# Reading the interface between a minibinder and a response regulator

Let us begin with a leucine. It sat on a helix of our target, a response regulator transcription factor, and in the starting model a cluster of binder side chains gathered around it while a tyrosine reached in to hydrogen bond with its backbone.

The target sequence: MAPLRVVIAEDQVLLRAGLSRLLQDAGMEVVGEAGDAPDLLRKVAAHHPDVAITDVQMPPDHADDGLRAAIAIRREHPGVGVLVLSQFSDERYALDLIGDDAAGVGYLLKDRVADLDAFADAVRRVAAGGSALDPEVVGLMVGRRRRDDPLQTLTPREREVLALMAEGRSNSGIADALHLSLAAVEKNVTRIFTRLDLGHEPGDHRRVLAVLTLLRAG

The starting binder, a three-helix protein of 87 residues: SEELRERLRQAYGKYDYALIVAVLLIRSLRRDPSVSPEEVRAIRDLYRRELERLFRALRRAFNAYMRSLGIDPRNKPEYFEEFVREV

Predicted structure:
Amino acid sequence: MAPLRVVIAEDQVLLRAGLSRLLQDAGMEVVGEAGDAPDLLRKVAAHHPDVAITDVQMPPDHADDGLRAAIAIRREHPGVGVLVLSQFSDERYALDLIGDDAAGVGYLLKDRVADLDAFADAVRRVAAGGSALDPEVVGLMVGRRRRDDPLQTLTPREREVLALMAEGRSNSGIADALHLSLAAVEKNVTRIFTRLDLGHEPGDHRRVLAVLTLLRAG
Amino acid sequence: SEELRERLRQAYGKYDYALIVAVLLIRSLRRDPSVSPEEVRAIRDLYRRELERLFRALRRAFNAYMRSLGIDPRNKPEYFEEFVREV
């Protein structure tokens, strides 16, 4: 069978070369490489690949330019599959990419590339008009799965308080932002420490450890 | 601040992804008889330098975020070690 023709978009030169080689090892032909979202669109138009692979965040803005390019490809080149690689689980990005139809769409977390055989199979499915949606993202989309993290035990108010702590706000700054008394914020902070099992740590340590827990979860 | 937290998340993701690609690529090249051991070492050295650059950027982003929380990262080196150990 003829190898799948792939265009890849990756702004880091060494990573682009490495990913290109890994796709070739999987029996695919990399017909174009792009370092930014506008170049991705040009390469798809020029090469008519079976699938385009891009990060969510690409130059020029490094926000969601790659996602927007993938949506444009689906609209302007409906025969080209699109596979978007994301650093994190965000069902809204996946929903935006899917629109009305998941045919020819993939949305995977970047760490799935570590299982190269599974990643290559996902690329082939998307190129063939199927879909490849990351199971973690699918779970979030259908409401069957909450993030399995230590923050699951926190109430919505406690999560709001912790998020403001991670911005570096004092308890009084949190109180102002949430329109709460200082006493109410202090109560929430104590509950956060209890729920995260930090009650035996020194106070300043507890605040830092709670913030680090939030950083890992997000 | 929220901006510093997001910069840290992005720096971590860039480092992590580069590490994944580097490991897979070097493994692939070592199995390829058309690639000499010298060529594998040269490519490994290129990725090592890039990973070092990304790691330094990650450390800078982490330190900036810690300072925004009122923490001098020089006094608490264990916090960065703890953060990166959870790969």
């Amino acid at each position: 069978m003829a190898p799948l023709r792939v265009v890849i978009a990756e702004d880091q030169v060494l990573l682009r070369a490495g990913l290109s080689r890994l796709l070739q090892d999987a029996g695919m032909e990399v017909v174009g490489e792009a370092g930014d979202a506008p170049d991705l669109l040009r390469k798809v138009a020029a090469h008519h690949p079976d699938v385009a692979i891009t990060d969510v965040q690409m130059p020029p803005d490094h926000a969601d330019d790659g996602l927007r390019a993938a949506i444009a490809i689906r609209r302007e080149h409906p025969g080209v599959g699109v596979l978007v690689l994301s650093q994190f689980s965000d069902e809204r990005y996946a929903l935006d990419l899917i629109g009305d139809d998941a045919a020819g769409v993939g949305y995977l977390l970047k760490d799935r590339v570590a299982d190269l055989d599974a990643f290559a199979d996902a690329v082939r499915r998307v190129a063939a008009g199927g879909s490849a949606l990351d199971p973690e993202v699918v779970g979030l989309m259908v409401g069957r799965r909450r993030r399995d993290d230590p923050l699951q035990t926190l109430t919505p108010r406690e999560r709001e308080v912790l998020a403001l702590m991670a911005e570096g706000r004092s308890n009084s700054g949190i109180a102002d932002a949430l329109h709460l008394s200082l006493a109410a914020v202090e109560k929430n902070v104590t509950r956060i420490f209890t729920r995260l099992d930090l009650g035996h740590e020194p106070g300043d340590h507890r605040r830092v450890l709670a913030v680090l827990t939030l950083l890992r979860a997000g | 601040s929220e901006e510093l937290r997001e910069r840290l998340r992005q720096a971590y993701g860039k480092y992590d992804y580069a590490l994944i690609v580097a490991v897979l690529l070097i493994r692939s090249l070592r199995r390829d008889p058309s690639v000499s051991p010298e060529e594998v070492r040269a490519i490994r050295d290129l990725y090592r330098r890039e990973l070092e650059r990304l790691f330094r950027a990650l450390r800078r982003a982490f330190n900036a975020y810690m300072r925004s929380l009122g923490i001098d990262p020089r006094n608490k080196p264990e916090y960065f070690e703890e953060f990166v150990r959870e790969v």

That leucine was the target's Leu14. Keep in mind that every structure and every shift in binding here came from computation, with nothing measured at the bench. Each design was made by mutating the best binder so far, which I will call the reference, and was then compared with it.

## The charged edges and the binder's loops

We started with D32Q, in the loop after the binder's first helix, where Asp32 formed a salt bridge with the target's Arg21. The design scored below the reference and was set aside. The mutant could not be placed reliably on the target, so its contacts were unknown, but losing the charge opposite that arginine was a plausible cause.

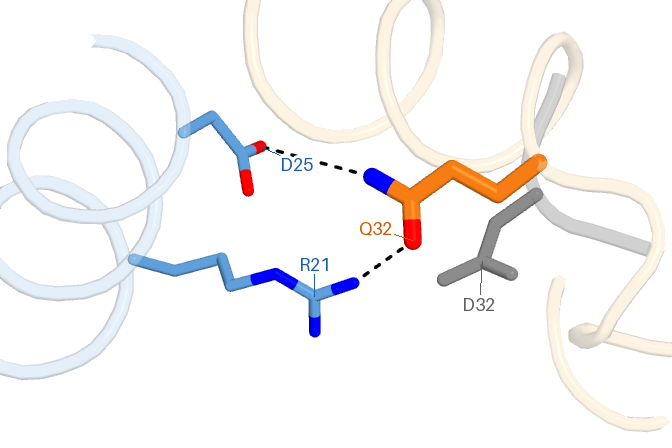
D32Q beside target Arg21 and Asp25, with the old side chain in gray, the new one in orange and the target's residues in blue. In every panel, a dashed line is a polar contact in that particular model; the discussion ignores those that don't recur across predictions.

E2R reversed a charge at the start of helix 1, where the binder's Glu2 lay near the similarly charged Glu167 of the target. Predicted binding was essentially unchanged, and the reference stayed. Arg2 rested against Glu167, which suggested that the original repulsion had cost little.

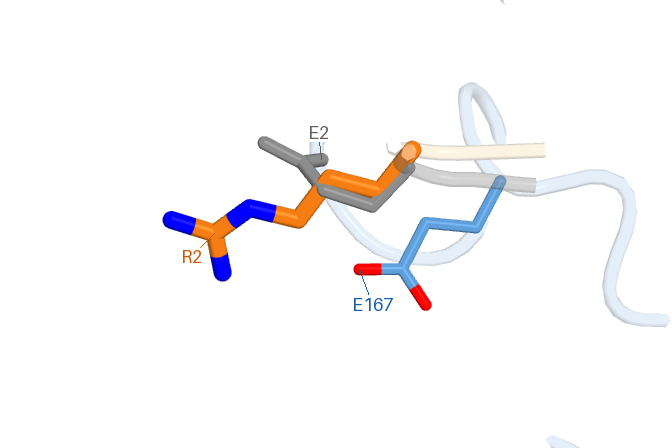
E2R next to the target's Glu167.

Then came R9S+L25H+Y47L. The binder's Arg9 had hydrogen bonded to target Gln87 and Gly218, its Leu25 had lain against target Gly18 and Arg21, and its Tyr47 had bonded to the backbone of target Leu14 and Gly18. The combination scored about level with the reference and was not kept. Ser9 now met the target's Phe88, His25 retained the same neighbors, and Leu47 touched Leu14 without the hydrogen bonds. Gains and losses may have offset one another.

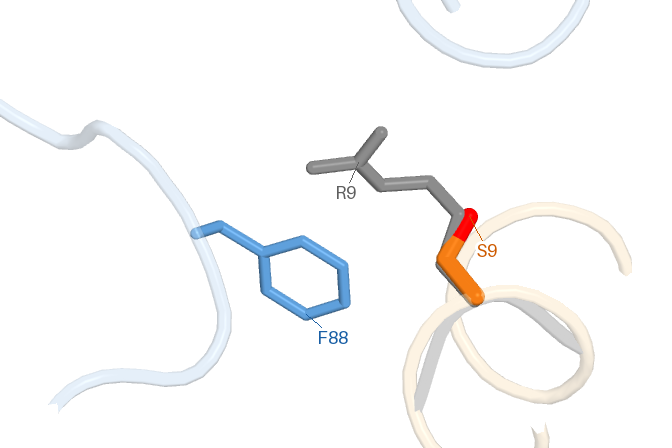
R9S near target Phe88, with the old binder laid onto the new pose.

I71Q changed the loop after helix 2, where the binder's Ile71 leaned on the target's Val208. The modelled interface improved, and this design became the reference. Gln71 itself only grazed target Glu167 and Arg169, but the whole binder shifted. Its Arg9 traded the bond to Gln87 for backbone bonds to target Leu215 and Arg216, while its Tyr65 lost a bond to target Ala166. The gain probably owed more to this repositioning than to any contact of the glutamine.

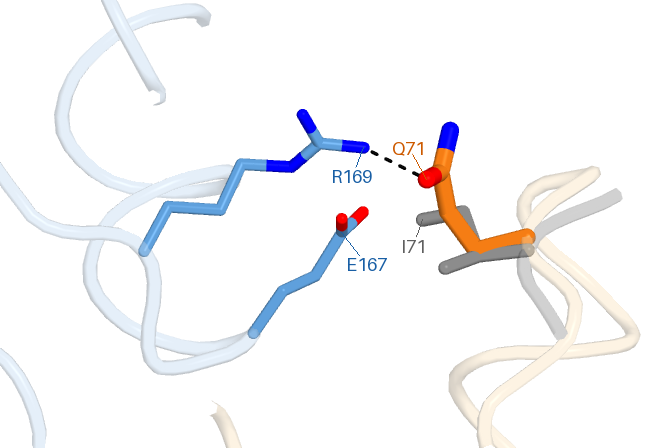
I71Q with target Glu167 and Arg169, the old binder superimposed on the new pose.

On that background, L29E put an acid in helix 1, where the binder's Leu29 just brushed the target's Arg21. The result was a large predicted loss, and the mutation was dropped. You might have expected a salt bridge, but no trustworthy arrangement of the complex emerged. So faint an original contact could not explain the loss; perhaps the leucine supported the binder's own fold.

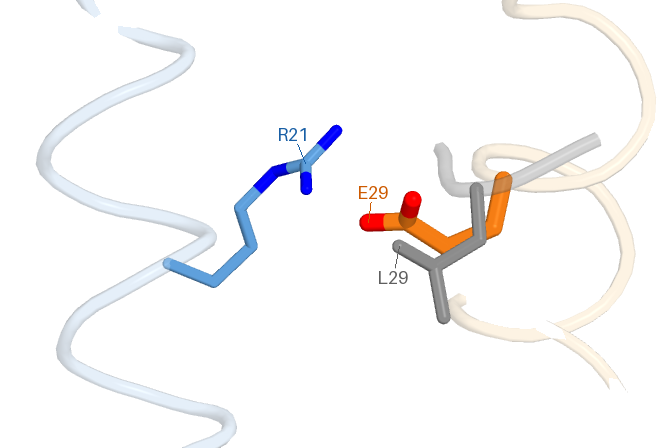
L29E near target Arg21, with the variant laid onto the earlier design's pose.

## The middle of helix 1 and the flank of helix 3

I20K replaced the binder's Ile20, which nestled against target Asp111, Val113 and Ala114. The score hardly moved, so the isoleucine stayed. Lys20 formed a salt bridge with Asp111 and still touched Ala114, but no longer Val113. The new charge pair may simply have paid for the lost nonpolar packing.

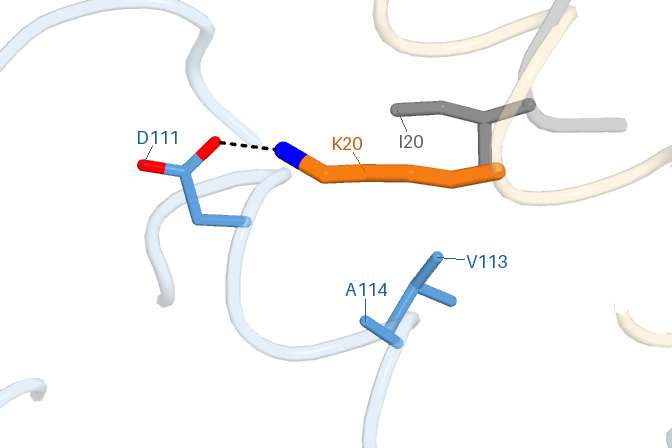
I20K among the target's Asp111, Val113 and Ala114.

In helix 3, Y79Q removed a binder tyrosine that had touched target His205 and Val208 at the start but had no lasting partner in the current reference. The design was neither superior nor inferior by the score, and was not adopted. Gln79 found no stable partner either, consistent with a position that contributed little in this pose.

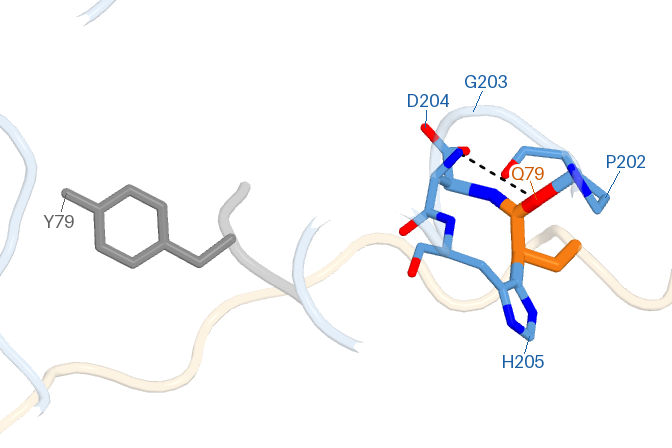
Y79Q and the target stretch from Pro202 to His205, with the old binder laid onto the new pose.

One turn along, F83Y added a hydroxyl to the binder's Phe83, which also lacked a consistent contact with the target. Predicted binding held steady, and so did the reference. Tyr83 settled against target Arg207 and Val208 as the pose shifted, while the binder's Arg9 lost its backbone bonds to target Leu215 and Arg216. It looked like an even exchange.

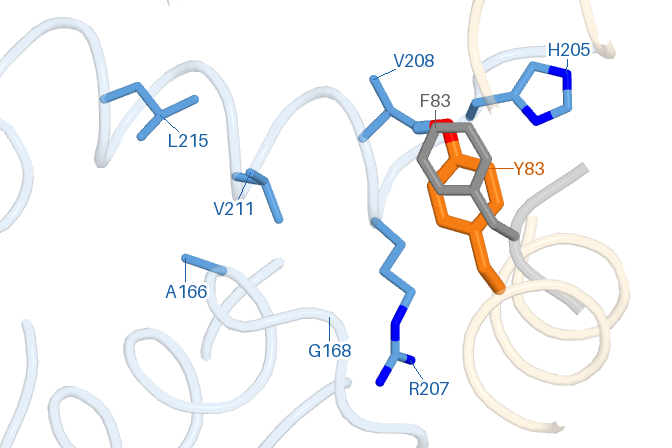
F83Y with nearby target residues, including Arg207, Val208 and Val211.

Back in helix 1, Y17W enlarged the binder's Tyr17, whose ring lay against target Lys110 and Val113. This mutation was predicted to boost binding, and it joined I71Q in the reference. Trp17 kept those neighbors, reached target Leu15 and Leu85, and hydrogen bonded to target Glu10. An indole offers a broad nonpolar face and an NH donor, which seemed to suit a greasy pocket with an acid in it.

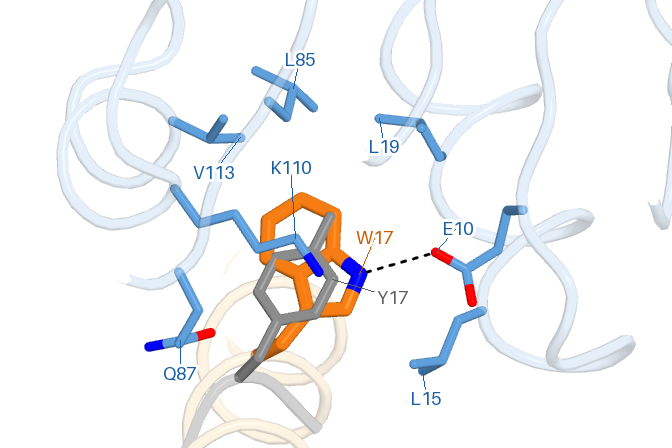
Y17W surrounded by target Glu10, Leu15, Leu85, Lys110 and Val113.

W17Y+E82G+E86D took that tryptophan back to tyrosine and altered the binder's Glu82 and Glu86, helix 3 residues without regular target partners. The modelled interface deteriorated, and the reference was retained. In a shifted pose, Tyr17 no longer reached Glu10, Leu15 or Leu85, Gly82 skimmed target Leu212, and Asp86 stayed unengaged. Given the previous design, losing the indole was the likeliest cause, although glycine can also weaken a helix.

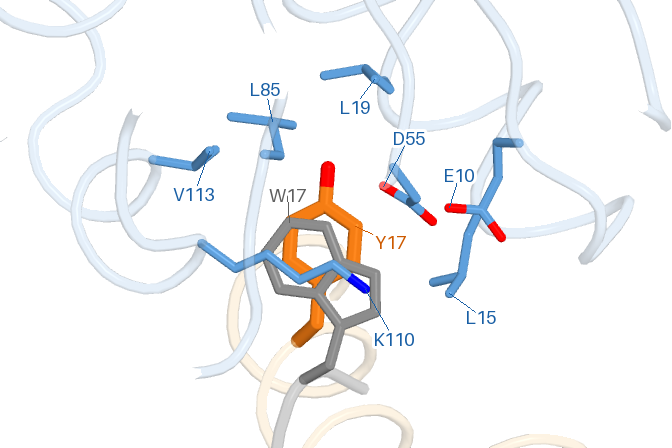
W17Y with the target's Glu10, Leu15, Leu85, Lys110 and Val113.

E86L changed the binder's unpartnered Glu86 alone, this time to a hydrophobic residue. It made no appreciable difference to the score and was left behind. Leu86 had no persistent contact either, and a nonpolar side chain presumably earned nothing without a surface to cover. A new hydrogen bond elsewhere, from binder Arg53 to target Gln12, brought no net benefit.

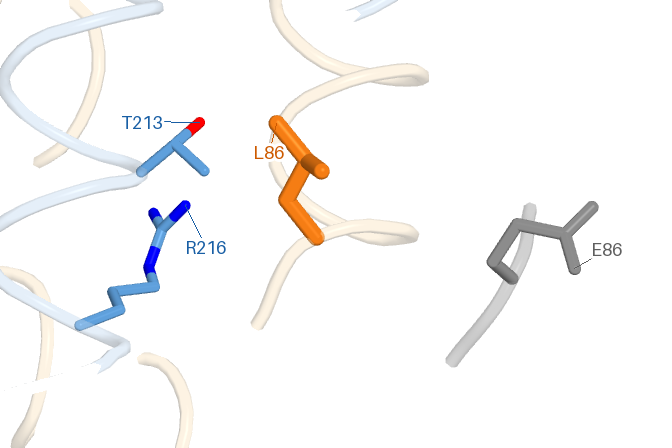
E86L near target Thr213 and Arg216, the old binder overlaid on the new pose.

## The Leu14 helix and the surfaces around it

That brought us back to our opening leucine. Y47T shortened the binder's Tyr47, in helix 2, which bonded to the backbone of target Leu14 and Gly18 and pressed against Leu14 and Leu15. The design was inferior by the score and was discarded. Thr47 scarcely reached Leu14, and the binder's Leu46 lost its hold there too. Since leucine at position 47 had been tolerated in an earlier combination, reduced packing may have mattered more than the missing hydrogen bonds.

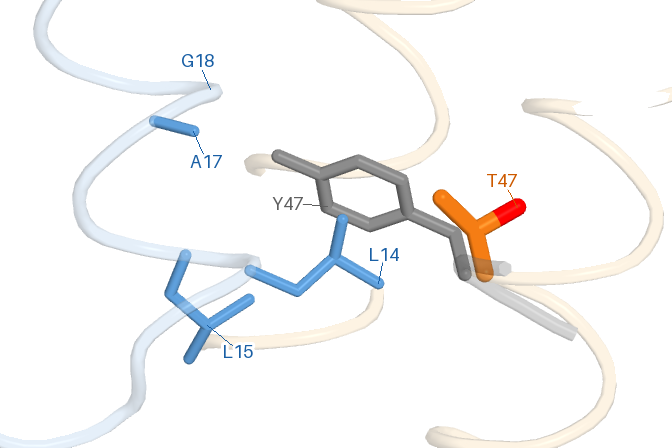
Y47T facing target Leu14, Leu15, Ala17 and Gly18.

A18I+I20L+Y47F removed that tyrosine's hydroxyl and also changed the binder's Ala18, which touched target Leu15, and its Ile20, which touched target Val113 and Ala114. Together these mutations were predicted to diminish binding, and none was carried forward. Ile18 stayed on Leu15, Leu20 kept only Ala114, and Phe47 met Leu14 with no backbone bonds. Thinner packing, lost bonds or a branched side chain at position 18 could each have contributed; this design could not separate them.

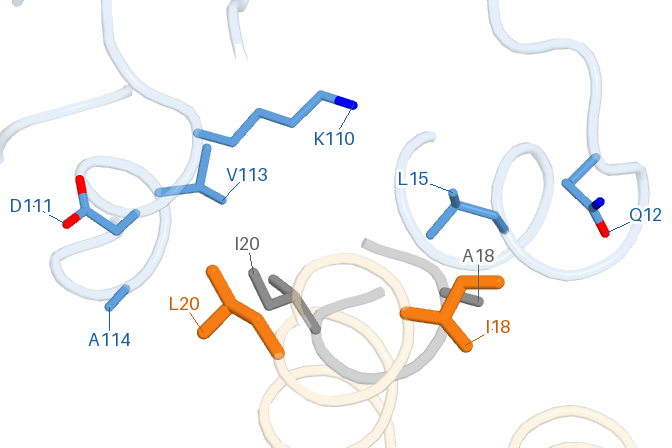
I20L and A18I with target residues including Gln12, Leu15, Val113 and Ala114.

A18Q placed a longer, polar side chain where the binder's Ala18 met the target's Leu15. It scored far below the reference, which stayed in place. The prediction gave no dependable pose to inspect. My reading was that an amide pressed against a leucine would shed water without finding hydrogen bonds in return.

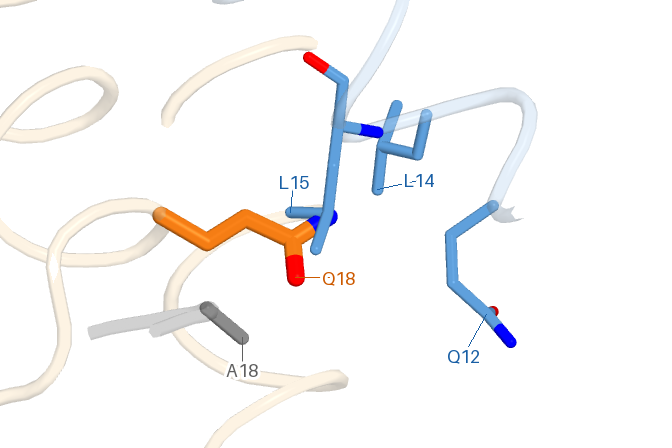
A18Q near target Gln12, Leu14 and Leu15, with the variant placed on the earlier design's pose.

Farther along helix 1, L24H replaced the binder's Leu24, which sat on a nonpolar patch of target Leu22, Val113 and Ala114. A predicted loss followed, so the leucine was kept. His24 touched Leu22, Ala114 and Leu116 of the target and even hydrogen bonded to the Ala114 backbone, but it let go of Val113. Apparently that bond did not repay the cost of burying a polar ring.

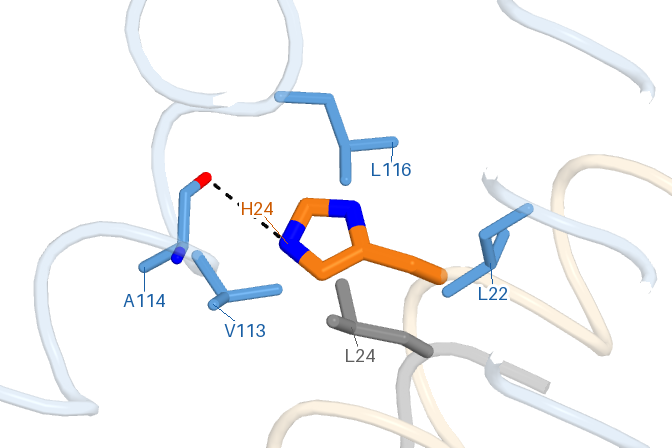
L24H against target Leu22, Val113, Ala114 and Leu116.

D16E+A18M+M66F spanned helices 1 and 2. The binder's Asp16 had sat near the like charge of target Asp111, its Ala18 against target Leu15, and its Met66 against target Ala166 and Glu167. This design was superior by the score and became the reference. Glu16 made only glancing contact with Asp111, Met18 lay along target Gln12 and Leu15, and Phe66 added target Gly168 and Val211 to the old contacts. Elsewhere, binder Phe55 and Phe80 met target His205 and Val208, respectively. Eased repulsion and broader packing were both plausible reasons, but no single mutation could be given the credit.

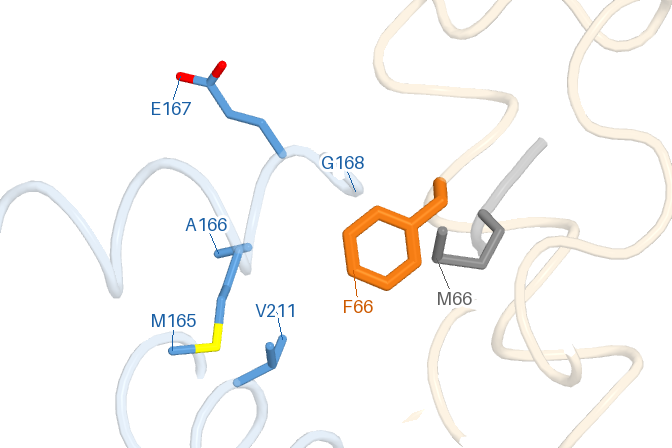
M66F beside target Met165, Ala166, Glu167, Gly168 and Val211.

## The interface as a whole

That design was the best overall. It carried D16E+Y17W+A18M+M66F+I71Q, scored far above the starting binder, and had a confidently predicted interface.

Its sequence: SEELRERLRQAYGKYEWMLIVAVLLIRSLRRDPSVSPEEVRAIRDLYRRELERLFRALRRAFNAYFRSLGQDPRNKPEYFEEFVREV

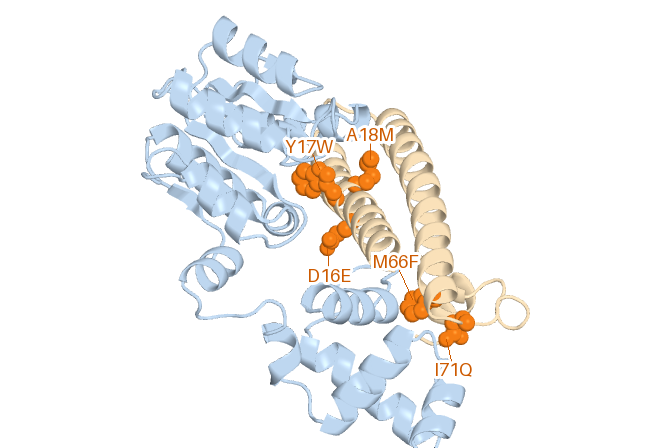
The whole final complex, with the target in pale blue, the binder in pale orange and the side chains that differ from the start as orange spheres.

So what did this target want? The predictions favored a largely nonpolar face on binder helix 1. That meant tryptophan at position 17 for the pocket around target Leu15, Leu85 and Glu10, and leucine at 24 for target Leu22 and Val113. At 18 they accepted alanine or, in combination, methionine. They also favored an acid at binder position 32 opposite target Arg21, and a side chain at 47 large enough to cover target Leu14, with tyrosine adding backbone bonds.

On the other side of the site, they preferred glutamine to isoleucine at binder position 71 and, as part of a combination, phenylalanine at 66 against target Ala166 and Val211. Single changes in helix 3 were neutral when tried, although binder Phe83 and Glu86 both engaged target Arg207 in the final model.

What the predictions argued against was polarity at binder positions 18 and 24, an acid at 29, removing the charge at 32, and a short side chain at 47. A new hydrogen bond or salt bridge was no guarantee of a predicted gain, especially when nonpolar packing was given up to make it.